# Changing a minibinder against a bacterial thioesterase domain

The starting design was a helical minibinder of 67 residues, modelled against a bacterial thioesterase domain-containing protein.

Target sequence: MSDLTQEMTLNVISIFDNYQIELAEKGHLILSTEVTETALNYYGNAHGGYLFTLCDQVGGLVARTTGVESVTLQANANYLKAGHKGDKLMVEGRLVHGGRTTQVVDVTIHNQTGALLTKTSLTMFVTGRRHNG

Starting binder sequence: DLLRRLRTLGRGMSDGSEESEAIAAEATERSQRLLEEEGIKDKDEIIRTFWRTYALVRREFEEAAAQ

All structures and binding effects here were predicted by computation, and none was measured.

The binder laid its helix 3 across the target's strands. Binder Trp51 rested on target Ser32, Lys88, Leu89 and Met90. Around it, binder side chains formed salt bridges with the target: Asp44 with Lys88, Arg48 and Arg52 with Glu22, Arg58 with Glu92, Arg59 with Glu25, and Glu62 with Arg94. From helix 1, Leu9 touched the target's loop at Gln112 and Thr113, while Met13 lay against target Met90 and His110.

Each round altered the current lead, the best design up to that point. All changes were in the binder.

## Round 1: G12R/R48Y/R59K/E62L

With G12R/R48Y/R59K/E62L applied, predicted binding was greatly reduced. The variant could not be placed reliably on the target. Arg48 had hydrogen-bonded to target Gln20 and paired with Glu22, and Glu62 had paired with target Arg94. Neither tyrosine nor leucine can form a salt bridge, which may have mattered, but the four changes could not be separated. The starting design remained the lead.

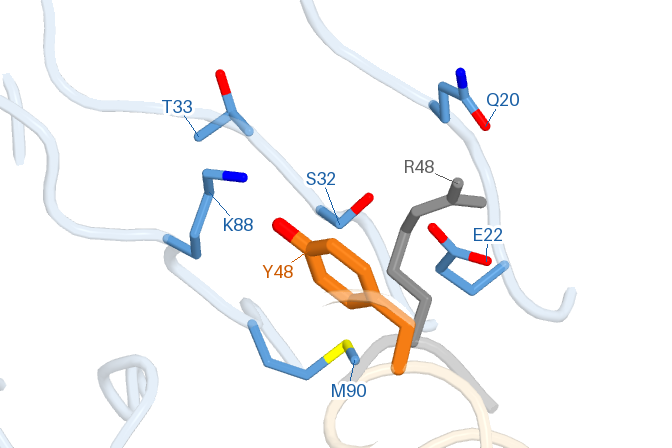
R48Y near target Gln20 and Glu22, with the old side chain gray, the new one orange and target residues blue. Each close-up shows one of several predicted models, with close polar atoms joined by dashes; the text counts only contacts that most of the models share.

## Round 2: G12F/M13A/R48K

For the G12F/M13A/R48K variant, computed affinity declined steeply. No dependable pose emerged. Gly12 had grazed target His110 and the loop from Thr113 to Ala115, where a phenyl ring might not fit. Alanine at 13 would also give up most of methionine's reach toward target Met90 and His110. Lys48 at least retained the positive charge.

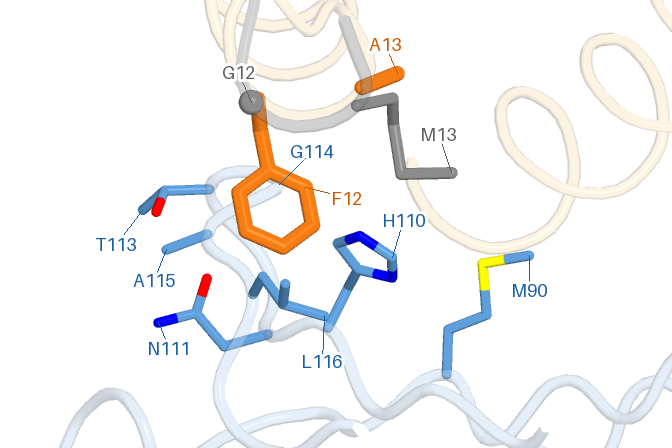
G12F/M13A laid onto the earlier pose, near target Met90, His110 and Gly114.

## Round 3: R48Y/R52A/R58T

What R48Y/R52A/R58T did, in the prediction, was weaken binding drastically. The binder's position became uncertain. These changes removed both partners of target Glu22 and the arginine that paired with target Glu92, suggesting that this acidic surface needed some positive charge opposite it.

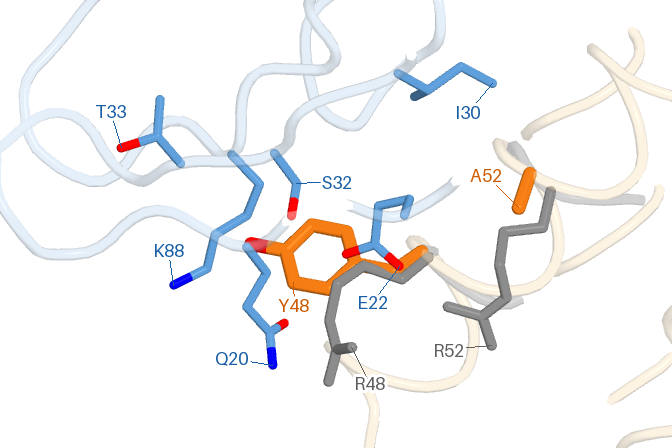
R48Y/R52A beside target Gln20, Glu22 and Ile30.

## Round 4: R52K

R52K in the binder was expected to leave affinity for the target about the same. Like arginine, Lys52 lay against target Glu22 and formed a salt bridge with it. Either long, positive side chain apparently served here. With no clear gain, the lead stayed as it was.

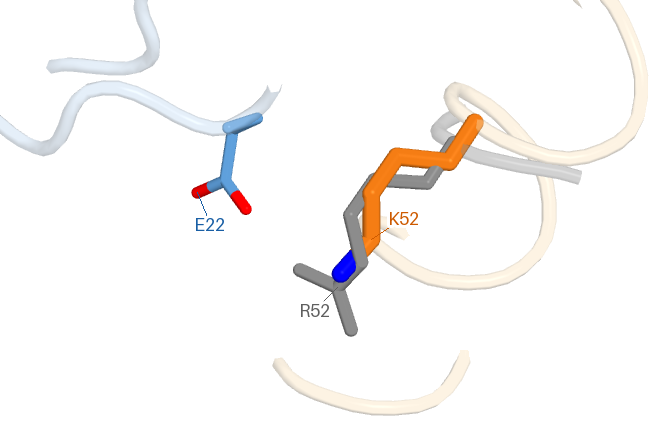
R52K opposite target Glu22.

## Round 5: L9I/D44N/R48K/R52K

With L9I/D44N/R48K/R52K applied, binding was predicted to be enhanced, and this variant became the current lead. Both lysines kept the bridges to target Glu22, and Lys48 preserved the hydrogen bond to Gln20. Ile9 only brushed the target loop.

Asn44 still touched target Lys88 but lost the salt bridge. It also removed a negative charge that had sat near target Glu34, so relief of repulsion may have outweighed that loss, although D44N was not tested alone.

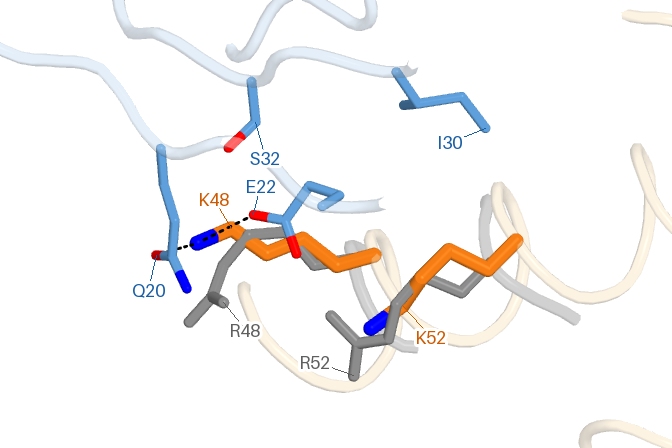
R48K/R52K beside target Gln20 and Glu22.

## Round 6: I9V/I47Y/A55K

For the I9V/I47Y/A55K variant, predicted affinity fell sharply, and the lead was kept. No reliable complex was obtained. Ile47 had rested on target Gln112, and Ala55 had sat just within reach of target His28, Ile30 and Glu92. Larger side chains may have crowded these spots, while valine shortened an already light contact at position 9.

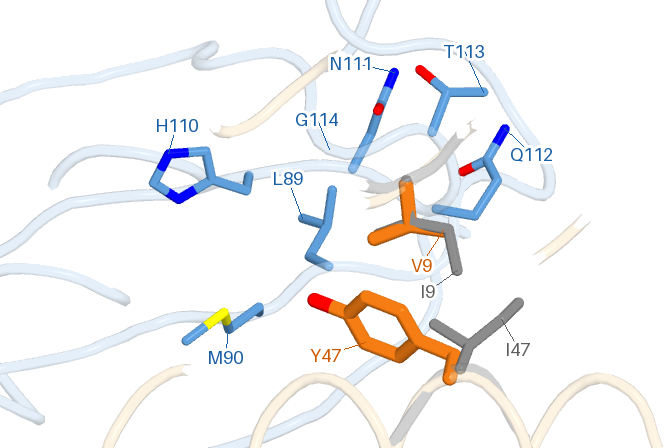
I47Y/I9V laid onto the earlier pose, near target Met90, Gln112 and Thr113.

## Round 7: W51F

What W51F did was boost predicted binding, and it was carried forward. Tryptophan had lain on target Lys88, Leu89 and Met90, whereas phenylalanine settled on Met90 and His110. Binder Ile47 and Lys48 now reached Met90 too. The smaller ring probably let its neighbours close around the methionine, whose flexible, sulfur-containing side chain suits aromatic partners. This gain belonged to a single change.

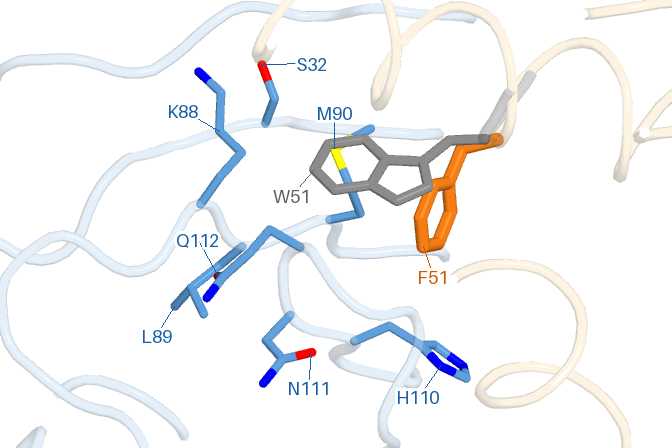
W51F among target Lys88, Leu89, Met90 and His110.

## Round 8: K48R/F51K/A55S/E62V

K48R/F51K/A55S/E62V was expected to lower affinity for the target severely. The variant had no trustworthy pose and was dropped. Arginine had already worked at 48 in the starting design, making it an unlikely cause. More plausibly, lysine at 51 put a charge where a ring had covered target Met90, and valine at 62 could not pair with target Arg94.

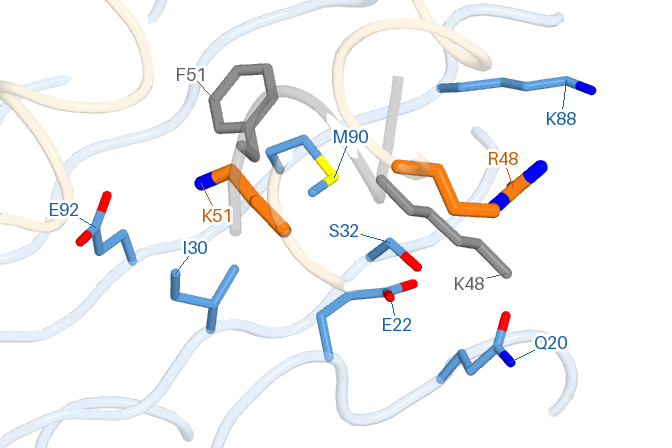
F51K/K48R near target Glu22, Ile30 and Met90.

## Round 9: K48L/A55G/R58K

With K48L/A55G/R58K applied, modelled binding was much weaker, so the lead was unchanged. Where this variant would sit was unclear. Leucine could supply neither Lys48's hydrogen bond to target Gln20 nor its bridge to Glu22. Glycine at 55 may also have loosened helix 3, and lysine at 58 might have fallen short of target Glu92.

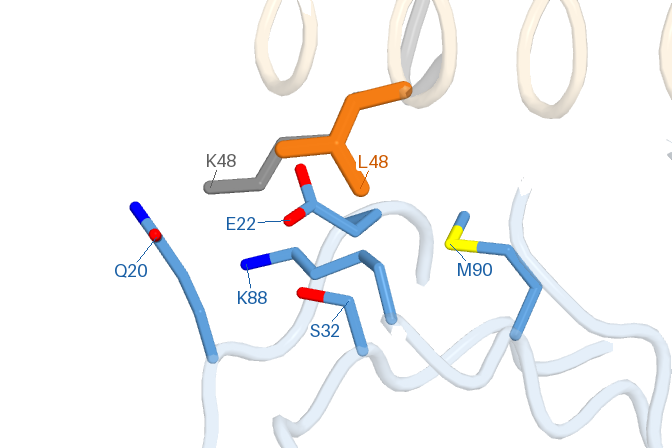
K48L near target Gln20, Glu22 and Met90.

## Round 10: F51L

For the F51L variant, computed affinity declined, and Phe51 was retained. Leucine still touched target Met90 but no longer His110. Binder Ile47 and Lys48 lost their contacts with Met90, and a backbone hydrogen bond between binder Met13 and target Gly114 disappeared. A new hydrogen bond from Lys52 to the backbone of target Glu22 evidently did not compensate. Being hydrophobic seemed insufficient here without the ring's broad, flat face.

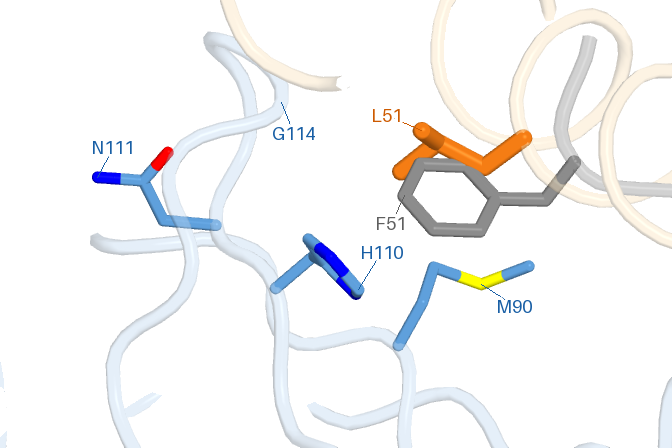
F51L beside target Met90 and His110.

## Round 11: R5L/I9L/I46A

What R5L/I9L/I46A did, by prediction, was strengthen binding, making it the current lead. Leu5 lightly touched target Gln112, where arginine had made no lasting contact. Leu9, the starting residue restored, lay against target Thr113 as isoleucine had, and binder Thr8 joined it there. Position 46 made no stable target contact before or after.

Helix 1 may have fitted the loop better, but the contacts explained the gain only partly. The Met13 backbone bond to target Gly114 and the Lys48 contact with Met90 were both lost, so neither appeared essential.

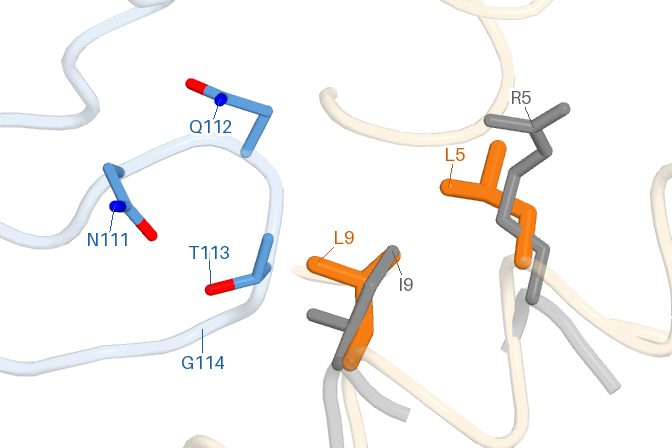
I9L/R5L near target Gln112 and Thr113.

## Round 12: F51G

F51G in the binder was expected to lower affinity for the target dramatically, and was not kept. This change alone left the binder without a credible pose. Glycine removed the side chain covering target Met90 and His110, and it also favors helices poorly. The result supported Phe51 as an anchor of the interface.

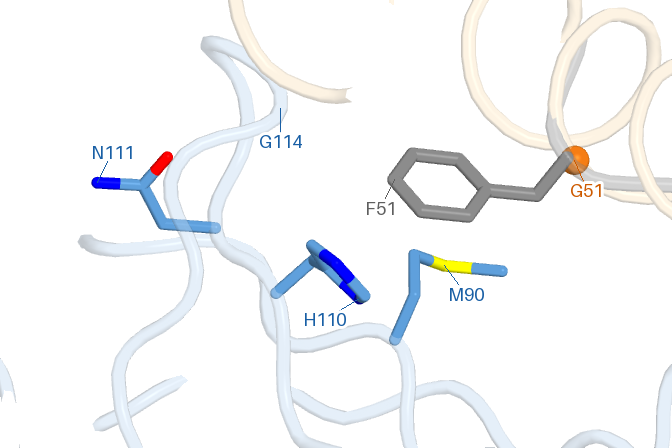
F51G laid onto the earlier pose, beside target Met90 and His110.

## Round 13: N44Q/K48E/A55H/R58E

With N44Q/K48E/A55H/R58E applied, predicted binding dropped far below that of the lead. The binder adopted a different pose. Glu48 paired with target Arg64 and Glu58 with target Lys26, while His55 hydrogen-bonded to the backbone of target Arg64 and Gly67, and Gln44 made a backbone hydrogen bond to target Tyr19.

At the original site, the two glutamates would have faced target Glu22 and Glu92, so repulsion probably helped displace the binder. New salt bridges elsewhere did not make a better design.

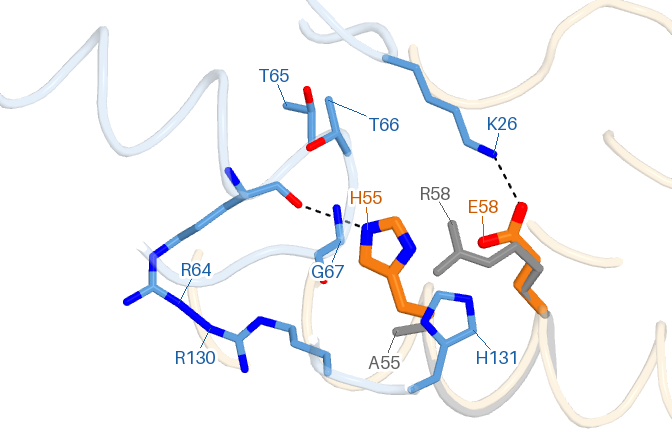
A55H/R58E near target Lys26, Arg64 and Gly67, with the old binder laid onto the new pose.

## Round 14: G12K/F51L/R59K

For the G12K/F51L/R59K variant, modelled affinity plunged, and the lead stood. No convincing placement was found. F51L alone had been a milder setback in an earlier lead, so the other changes probably added to it. Lys12 may have crowded the target loop at Gly114, and Lys59 may have paired less well with target Glu25.

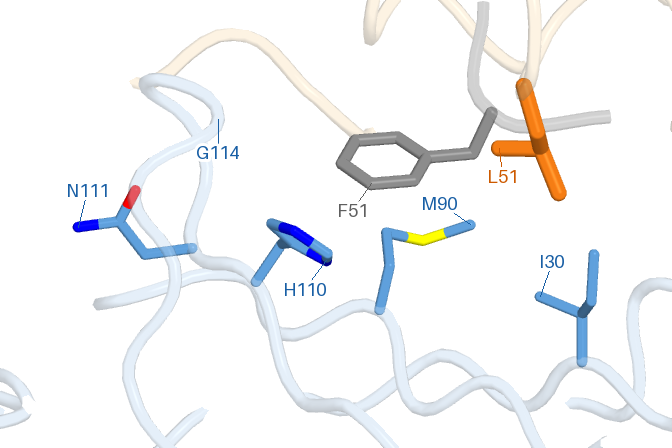
F51L near target Ile30, Met90 and His110.

## Round 15: L9F/G12L/I47R

What L9F/G12L/I47R did was cut predicted binding heavily, and it too was set aside. The pose could not be established. Phe9 and Leu12 added bulk opposite the target loop around Thr113, while Arg47 brought charge to a position that had rested on target Met90 and Gln112. Either crowding or a buried charge could have been responsible.

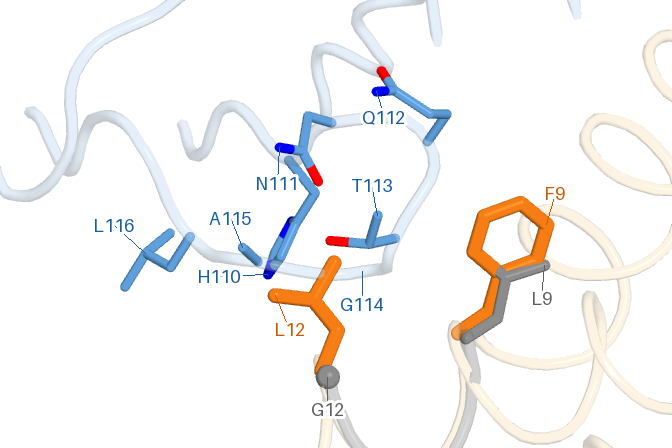
G12L/L9F laid onto the earlier pose, near target Thr113, Gly114 and Ala115.

## Round 16: A55Y/R59A/E62N

A55Y/R59A/E62N was expected to lower affinity for the target substantially, leaving the lead in place. Tyr55 did fit against target Ile30 and Glu92, more extensively than alanine had. However, Ala59 and Asn62 lost the salt bridges to target Glu25 and Arg94, and binder Ile47 slipped off Met90. The added packing apparently could not offset these losses, though tyrosine's own effect remained unknown.

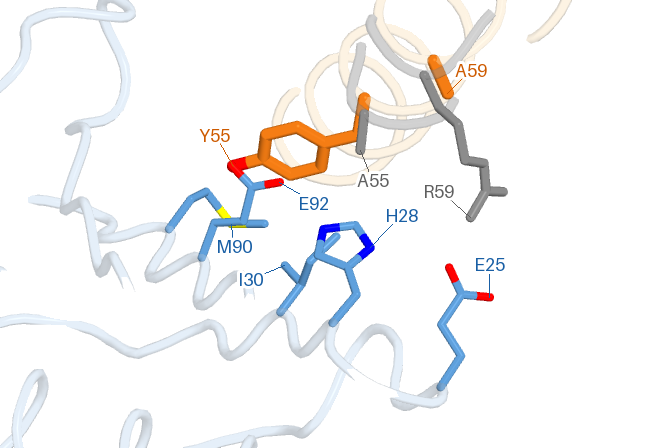
A55Y/R59A near target Glu25, Ile30 and Glu92.

## Round 17: L9W/K48Y/K52Y/A55L

With L9W/K48Y/K52Y/A55L applied, computed binding was greatly diminished, and the variant was discarded. It yielded no reliable pose. As in round 3, target Glu22 was deprived of both positive partners. Tryptophan beside target Thr113 and leucine near target Ile30 may have added crowding.

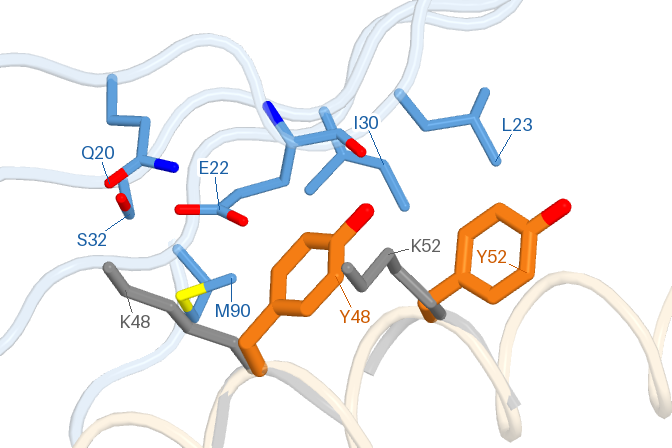
K48Y/K52Y laid onto the earlier pose, near target Gln20 and Glu22.

## What the predictions favor

The best design came from round 11 and differed from the start by R5L/D44N/I46A/R48K/W51F/R52K. Its predicted binding was far better than the starting design's, and its interface was modelled with confidence.

Final binder sequence: DLLRLLRTLGRGMSDGSEESEAIAAEATERSQRLLEEEGIKDKNEAIKTFFKTYALVRREFEEAAAQ

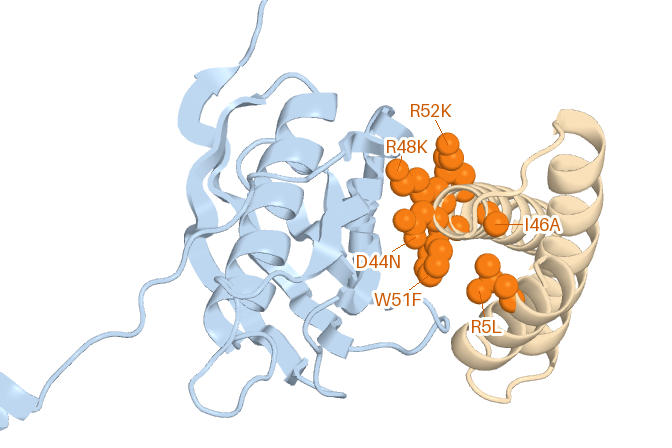
The whole final complex, with the target pale blue, the binder pale orange and side chains that differ from the start as orange spheres.

The clearest preference was for phenylalanine at binder position 51, over target Met90 and His110. Tryptophan and leucine were less favorable, and glycine far less. Hydrophobic Ile47 and Met13 flanked this ring, while Thr8 and Leu9 met target Thr113.

Around that core, the predictions favored complementary charges: lysine or arginine at 48 and 52 for target Glu22, with 48 also bonding to Gln20; arginine at 58 and 59 for target Glu92 and Glu25; and glutamate at 62 for target Arg94. Neutral asparagine suited position 44, between target Lys88 and Glu34.

The predictions argued against removing or reversing those charges, or putting charge into the core. Every variant that replaced Gly12 or Ala55 also fared badly, so keeping both is the cautious choice. These warnings came from combined changes, however, and are less certain than the preference at position 51.